Biochemist: What surface does this nanobody cover on its target, a DUF4416 family protein from Flavobacterium?

Structural biologist: A helical face, with hydrophobic side chains set among charged ones, mostly acidic. Every structure and binding outcome we discuss is computed, not measured.

Biochemist: We number sequentially along each chain, without an antibody scheme.

The target is: MSEECKIWFPHEIFYIESLLSITRTILSEKNVVVTVLDQIQEGDYENGKILIDAVQNICTQAALISKFFWPVSRTKIHKGRGKRLREAYGIHEQNCLKDKQVRNFIEHFDEKLDLYLSEFTAGTIIPIYVGPRIDMEAKQIFRGYFLNEAVFTILHLEYKIIPIIDEIERIHLLLEQDFISGRFSN

The starting nanobody, our first reference, is: QVQLQESGGGLVQAGGSLRLSCAASGTIFSLIDMGWYRQAPGKERELVASISSFGGTDYADSVKGRFTISRDNAKNTVYLQMNSLKPEDTAVYYCAVLRYDVDTDRPRPAYWGQGTQVTVSS

Co-folded model of the target and the binder:
């Protein structure tokens, strides 16, 4: 039995504002990413940590917005909200934000770090790596960015950054327009 | 350093067509938004068309249905196809890289090309 997806009309602006806060943050971090990648293209790797911090925050914010569209809780009110927001912004089941790895990025990071470190018995962990992909079995990277692939890696997990940024930019344009009216256009 | 090189301008009669090209270097083209602007003598530079990194497009009302912006990420190039040209389209056309502006929630020009002249004779 399908449930009717409703958000009461006067409440729509609060969801719009909440989502817009997240998309604004990601787009600000995209500016940082592009700036540092342009420097790297000229051979300047000085700001590699700034790049890593920016892409990590993009993933953090992507996890936050993903939960608005696909709530963790199975309760009707939360599922109904998720469904309504997906309808409002044209978000389908194959959307990159649905990826479990993205949704769970911020979940239990402290415990994931404990487990990651417990697996090392010898060798060196590289704290920050920016460059072409390297053999992970020979070297261990805590946080890294693989240039040609646009892949962020943290704790052996990999995140494709471009699909995330592109989807957020699409959603942001719709949110900015809905903010003007205070209503979902769809 | 971000560099933009426009080409494809020239003299064309009213009702004719031109295609402008803008090659970008010094940036990760697949991540940037691009725009075409124009400036007629004595007027302010105005947005003609924009295209986002994801392919979304926007057009000035004066050119809707006549102009088409597109991008080829493999060639790091953005295009402006201009059909049904009018004398009022006469201007210097500029390519721009657009960056998100936190204060306005909208893309704004961050880098400019040198410009290419388009002249439409009646």
């Amino acid at each position: 039995m399908s449930e009717e997806c409703k958000i009461w009309f006067p409440h729509e602006i609060f969801y719009i504002e909440s989502l817009l806060s997240i998309t604004r943050t990601i787009l600000s971090e995209k500016n940082v990413v592009v700036t540092v990648l342009d420097q790297i293209q000229e051979g300047d790797y000085e700001n590699g940590k700034i790049l890593i911090d920016a892409v990590q925050n993009i993933c953090t914010q992507a996890a936050l917005i993903s939960k608005f569209f696909w709530p963790v809780s199975r309760t009707k009110i939360h599922k109904g909200r998720g469904k309504r927001l997906r309808e409002a912004y044209g978000i389908h089941e194959q959307n990159c934000l649905k990826d479990k790895q993205v949704r769970n990025f911020i979940e239990h990071f402290d415990e994931k770090l404990d487990l990651y470190l417990s697996e090392f018995t010898a060798g060196t962990i590289i704290p920050i790596y920016v460059g072409p992909r390297i053999d992970m079995e020979a070297k261990q990277i805590f946080r890294g960015y693989f240039l040609n692939e646009a892949v962020f890696t943290i704790l052996h997990l990999e995140y494709k950054i471009i699909p995330i940024i592109d989807e957020i930019e699409r959603i942001h344009l719709l949110l900015e327009q809905d903010f003007i009216s205070g209503r979902f256009s769809n | 350093q971000v560099q933009l090189q426009e080409s494809g301008g020239g003299l064309v009669q009213a009702g004719g067509s031109l295609r402008l090209s803008c090659a970008a270097s010094g940036t990760i083209f697949s991540l940037i938004d691009m725009g075409w602007y124009r400036q007629a003598p004595g007027k302010e530079r105005e947005l003609v068309a924009s295209i986002s990194s994801f392919g979304g497009t926007d057009y000035a009302d004066s050119v809707k249905g006549r102009f088409t912006i597109s991008r080829d990420n493999a060639k790091n190039t953005v295009y402006l196809q201009m059909n049904s040209l009018k004398p009022e389209d006469t201007a210097v056309y500029y390519c721009a890289v657009l960056r998100y502006d936190v204060d306005t929630d909208r893309p704004r020009p961050a880098y400019w090309g040198q410009g290419t002249q388009v002249t439409v004779s009646s």

What does T27H in the binder's CDR1 do?

Structural biologist: It is predicted to be deleterious. Threonine hydrogen-bonds to the target's D38 and, through the backbone, to Q41. Histidine only rests against Q41, so the lost bonds probably explain the cost.

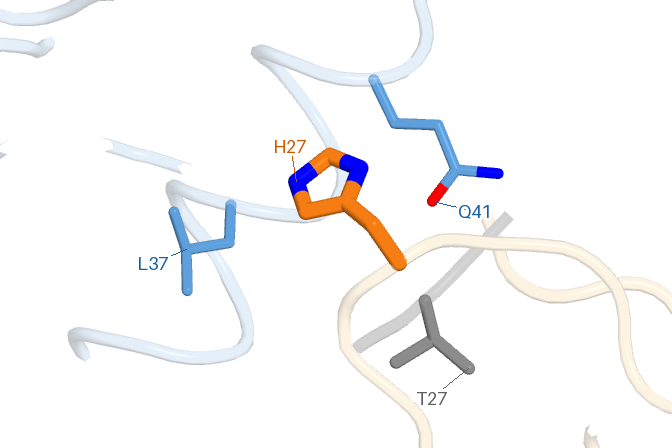
T27H near target L37 and Q41, with the old side chain gray, the new one orange and target residues blue. Each close-up shows one of several predicted models, with close polar atoms joined by dashes; only those that persist from model to model count as bonds in the text.

Biochemist: And T27H with L31Y in CDR1 and R106K in CDR3?

Structural biologist: The calculation disfavors that mutant. Tyrosine reaches more of the target's hydrophobic surface than leucine, including V33, L37 and I165, and hydrogen-bonds to Y145. But H27 again misses target D38, and K106 loses arginine's salt bridge to target E176. The changes can't be judged separately.

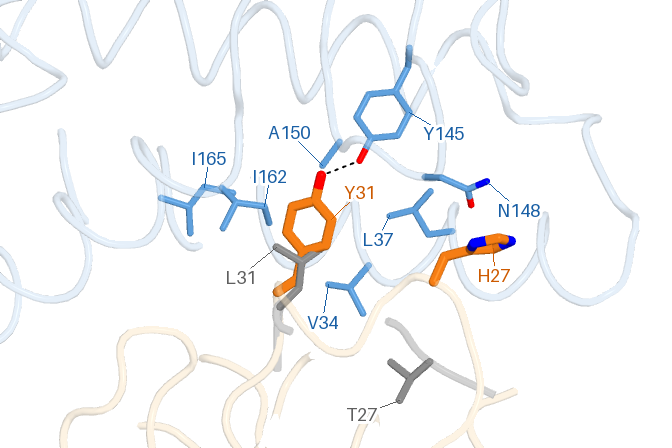
L31Y and T27H with target V34, L37, Y145, I162 and I165.

Biochemist: What about S30R in CDR1?

Structural biologist: It is favored by the calculation and becomes the reference. Serine only grazes the target's I162. Arginine lies against it and forms a salt bridge with D166, apparently outweighing the loss of binder S53's hydrogen bond to that aspartate.

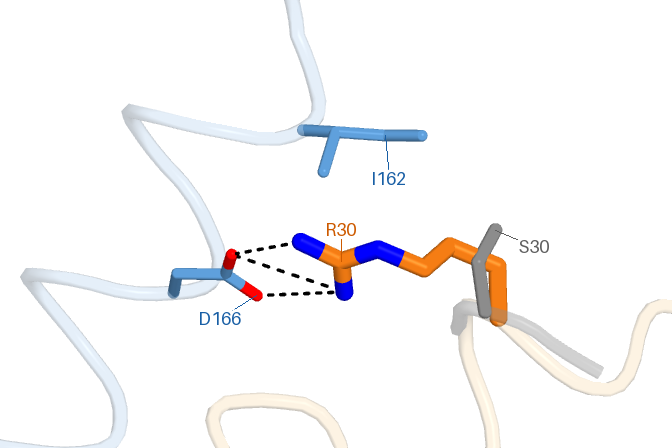
S30R with target I162 and D166.

Biochemist: How does D105T in CDR3 fare?

Structural biologist: It is predicted to be strongly deleterious, with no reliable pose. Aspartate pairs with the target's R24 and hydrogen-bonds to H172, though it sits near the like-charged E176. Threonine removes the charge and adds a branch near the backbone, but the contacts don't show which matters.

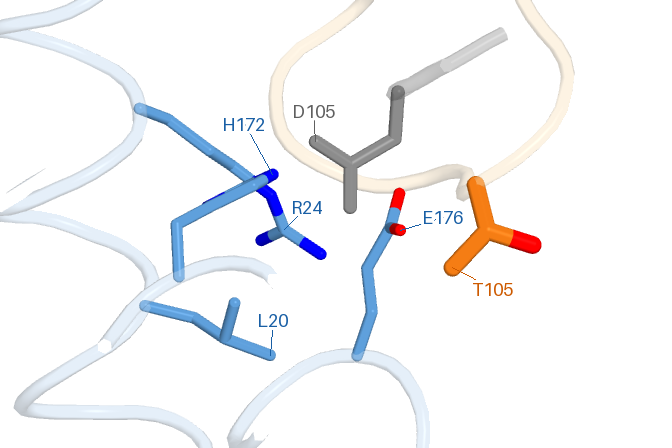
D105T laid onto the earlier pose, with target R24, H172 and E176.

Biochemist: Suppose we combine T27R, D105R and, in CDR2, F54Y?

Structural biologist: That mutant is disfavored. R27 gives up the bond to target D38 while gaining one to N148, and Y54 loses phenylalanine's contact with target L173. R105 puts a positive charge beside target R24, replacing a salt bridge. Any of these could contribute.

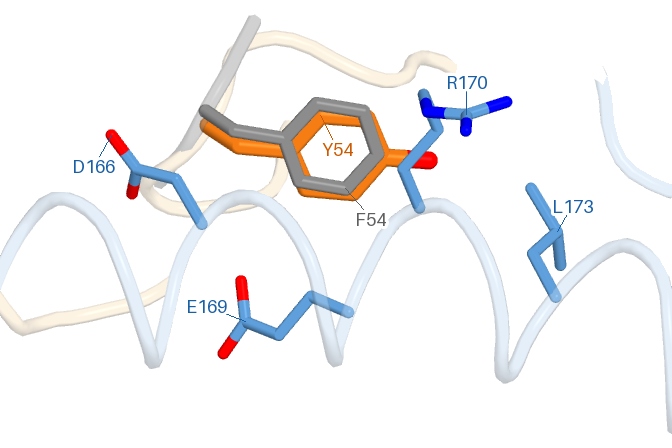
F54Y with target D166, E169, R170 and L173.

Biochemist: And S53W in CDR2?

Structural biologist: The calculation strongly disfavors it, and cannot place the binder with confidence. Serine hydrogen-bonds to the target's K30 and E169. Tryptophan lacks the hydroxyl and is probably too large for that spot.

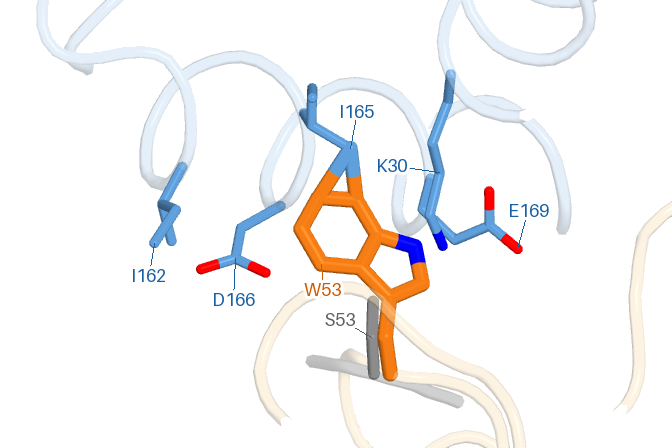
S53W with target K30, D166 and E169.

Biochemist: What happens with F54N plus R99K and Y100R in CDR3?

Structural biologist: Together they are predicted to be highly deleterious, leaving no dependable pose. In the reference, F54 covers target D166, E169, R170 and L173, R99 pairs with target D38, and Y100 lies against target R24, L27 and H172. Both rings go and the salt-bridging side chain shortens, so no single change can be blamed.

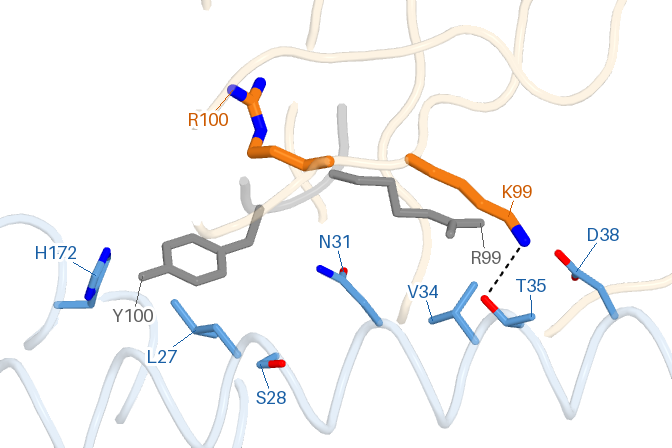
Y100R and R99K with target L27, N31, D38 and H172.

Biochemist: How about R30V, S53Y and R106N?

Structural biologist: That set is heavily disfavored, with no trustworthy pose. Valine cannot keep R30's salt bridge to target D166, and tyrosine puts bulk where S53 bonds to target K30 and E169. R106 only brushes target E176 in this reference, so it seems to have less to lose.

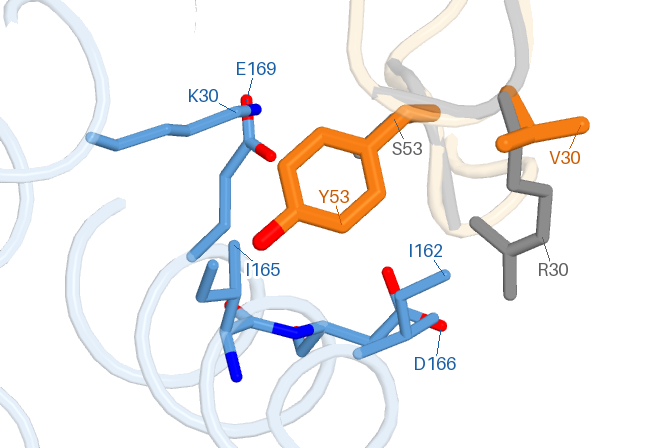
S53Y and R30V laid onto the earlier pose, with target K30, I162, D166 and E169.

Biochemist: And Y100F?

Structural biologist: It is predicted to be beneficial, and we carry it forward with R30. Phenylalanine keeps tyrosine's packing against the target's R24, L27 and H172, and its backbone bond to N31. Nearby, binder V102 now meets target R24 and binder R106 meets target E176. The hydroxyl looks dispensable, though the contacts don't clearly explain the gain.

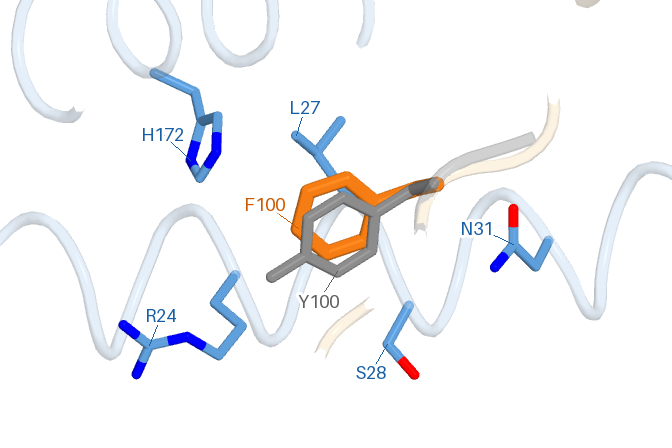
Y100F with target R24, L27, N31 and H172.

Biochemist: What of R30M, L31V and F100L together?

Structural biologist: The calculation disfavors them sharply and finds no convincing pose. Methionine cannot form a salt bridge with target D166, valine shortens the side chain touching target V34, and leucine removes the ring beside target R24, L27 and H172. Their shares can't be separated here.

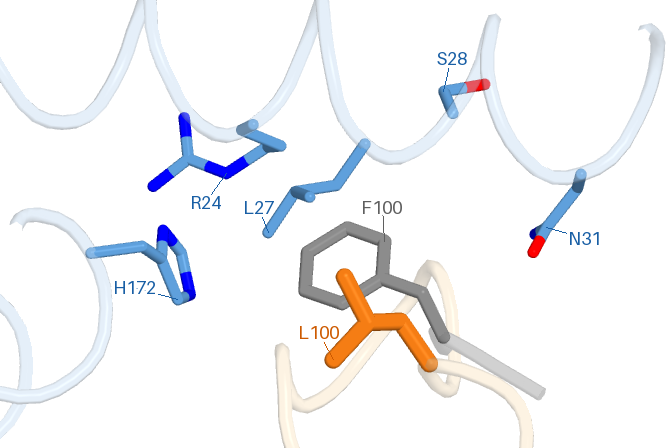
F100L laid onto the earlier pose, with target R24, L27 and H172.

Biochemist: What does I28L in CDR1 do?

Structural biologist: It is predicted to be deleterious. Isoleucine touches the target's L37 and Q41, with a backbone bond to D38. Leucine still touches L37 and D38, but loses that bond and the Q41 contact. Moving the branch point may shift how the loop sits.

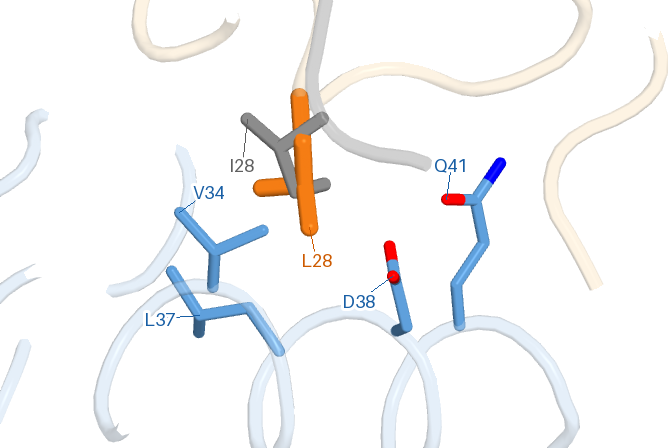
I28L with target L37, D38 and Q41.

Biochemist: And F54N alone?

Structural biologist: It is predicted to be neutral, so the reference keeps F54. Asparagine gives up the ring's packing on target R170 and L173, but hydrogen-bonds to the backbone of D166 and gains a backbone bond to E169. Polar contacts seem to compensate, which points toward R99K or Y100R in the earlier triple mutant.

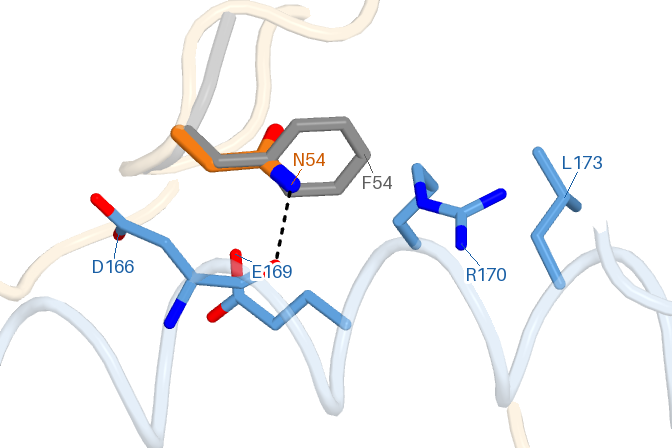
F54N with target D166, E169, R170 and L173.

Biochemist: How does T27H fare on the current reference?

Structural biologist: Again the calculation disfavors it. Histidine makes a backbone bond to target Q41, but threonine's bond to target D38 disappears, as does the backbone bond from binder I28. A new one from binder V2 to that aspartate apparently doesn't make up for them.

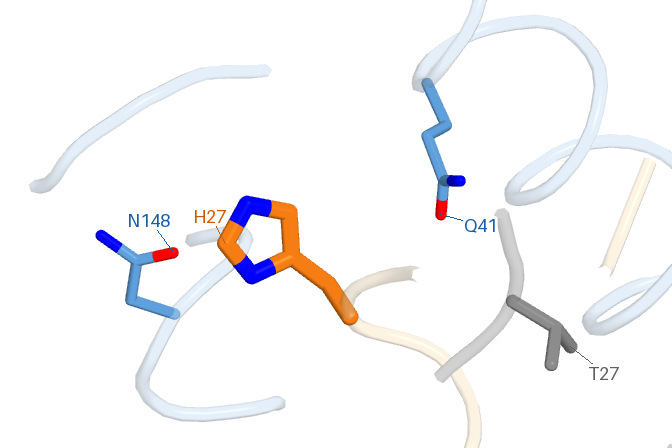
T27H with target Q41 and N148, the old binder laid onto the new pose.

Biochemist: What about S53V, F100L and D105G?

Structural biologist: This mutant is predicted to be severely deleterious, and its placement is uncertain. It removes the hydroxyl that bonds to target K30 and E169, the ring against target L27, and the salt bridge to target R24. Each loss is a plausible cause.

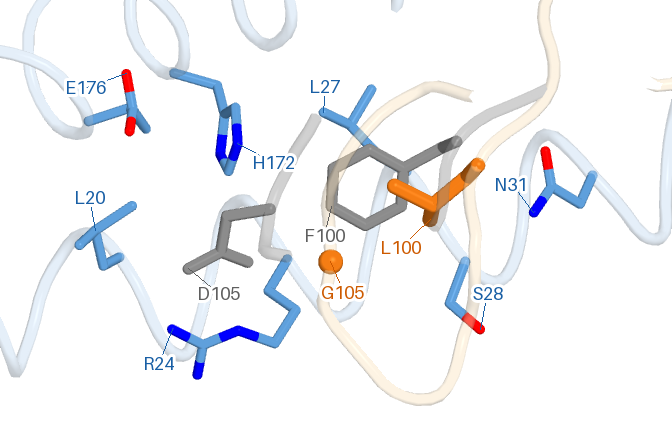
F100L and D105G laid onto the earlier pose, with target R24, L27, H172 and E176.

Biochemist: And S53Y by itself?

Structural biologist: It is strongly disfavored, again without a reliable pose. Tyrosine has a hydroxyl, but carries it much farther out than the serine that bonds to target K30 and E169. Taken with tryptophan, this suggests there is no room for a ring.

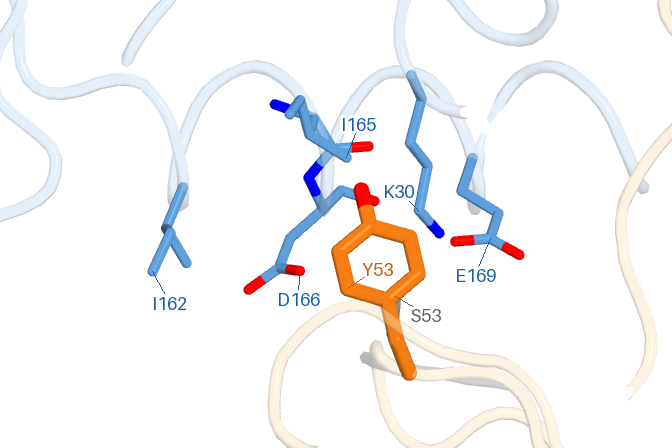
S53Y laid onto the earlier pose, with target K30, D166 and E169.

Biochemist: F100L by itself?

Structural biologist: The calculation strongly disfavors that too, giving no credible pose. Hydrophobicity alone seems insufficient against the target's R24, L27 and H172, where a flat ring probably fits better. This change could by itself account for both triple mutants that contain it.

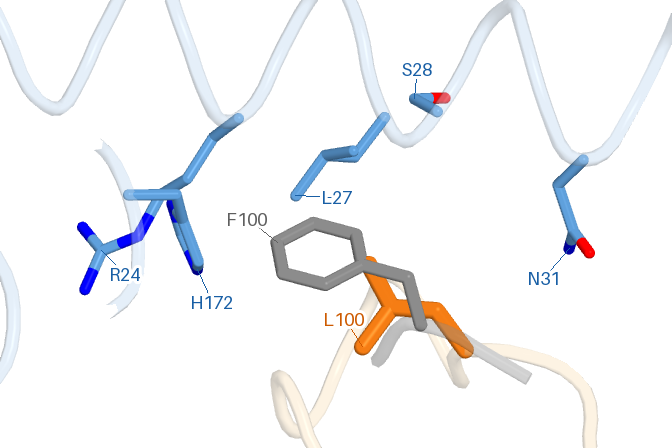
F100L with target R24, L27, N31 and H172.

Biochemist: What about I32S in CDR1 with D105S and P107F in CDR3?

Structural biologist: The combination is predicted to be beneficial and becomes the reference. Proline has no lasting target contact, whereas F107 packs against the target's L27, E169 and L173. S105 trades the salt bridge for hydrogen bonds to target R24 and E176, keeps the backbone bond to H172, and removes a negative charge near E176. S32 loses only a glancing contact with target V34. No change is isolated, but position 105 can evidently do without a charge in this setting.

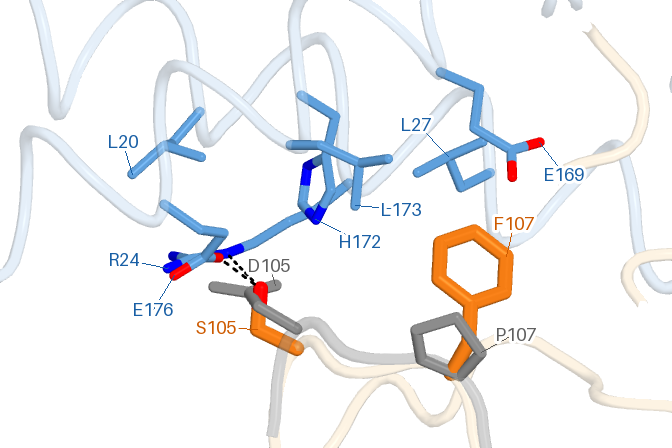
D105S and P107F with target R24, L27, E169, H172, L173 and E176.

Biochemist: And G26H in CDR1?

Structural biologist: It is predicted to be neutral, and the reference stands. Glycine scarcely meets target D38 and Q41. Histidine touches and hydrogen-bonds to target E42, but binder Q1 loses its backbone bond to that glutamate, so it may be an even trade.

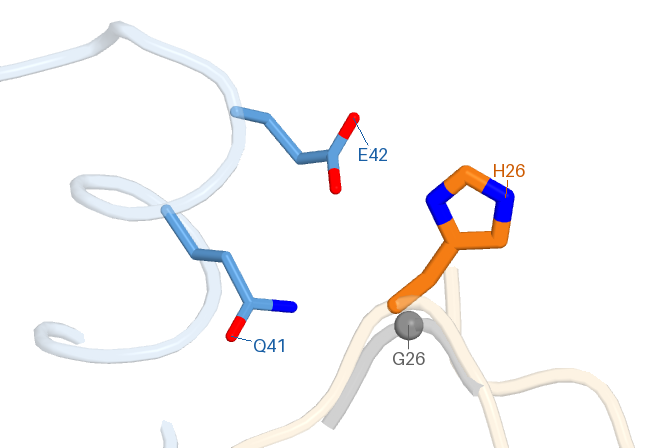
G26H with target Q41 and E42.

Biochemist: Which design is best overall?

Structural biologist: The one carrying S30R, I32S, Y100F, D105S and P107F. The calculation favors it strongly over the start and models its interface confidently.

Its sequence is: QVQLQESGGGLVQAGGSLRLSCAASGTIFRLSDMGWYRQAPGKERELVASISSFGGTDYADSVKGRFTISRDNAKNTVYLQMNSLKPEDTAVYYCAVLRFDVDTSRFRPAYWGQGTQVTVSS

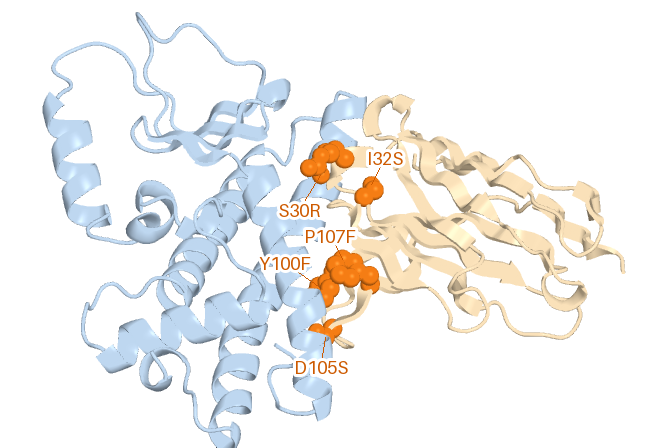
The whole final complex, target pale blue and binder pale orange, with side chains that differ from the start as orange spheres.

Biochemist: So what does this target want from a binder?

Structural biologist: In CDR1, the predictions favor threonine at 27 and isoleucine at 28, both bonded to target D38, and arginine at 30, reaching over target I162 to D166. In CDR2, they favor a small serine at 53 beside target K30, while 54 accepts phenylalanine or asparagine.

In CDR3, they favor an aromatic ring at 100 against target R24, L27 and H172, with phenylalanine ahead of tyrosine. Serine at 105 and phenylalanine at 107 are supported only as a set with serine at 32. Binder L31 packs on target V34, and binder D33 and R99 pair with target K30 and D38 respectively, though no single change tests those three.

The predictions argue against histidine at 27, leucine at 28 or 100, large rings at 53 and threonine at 105.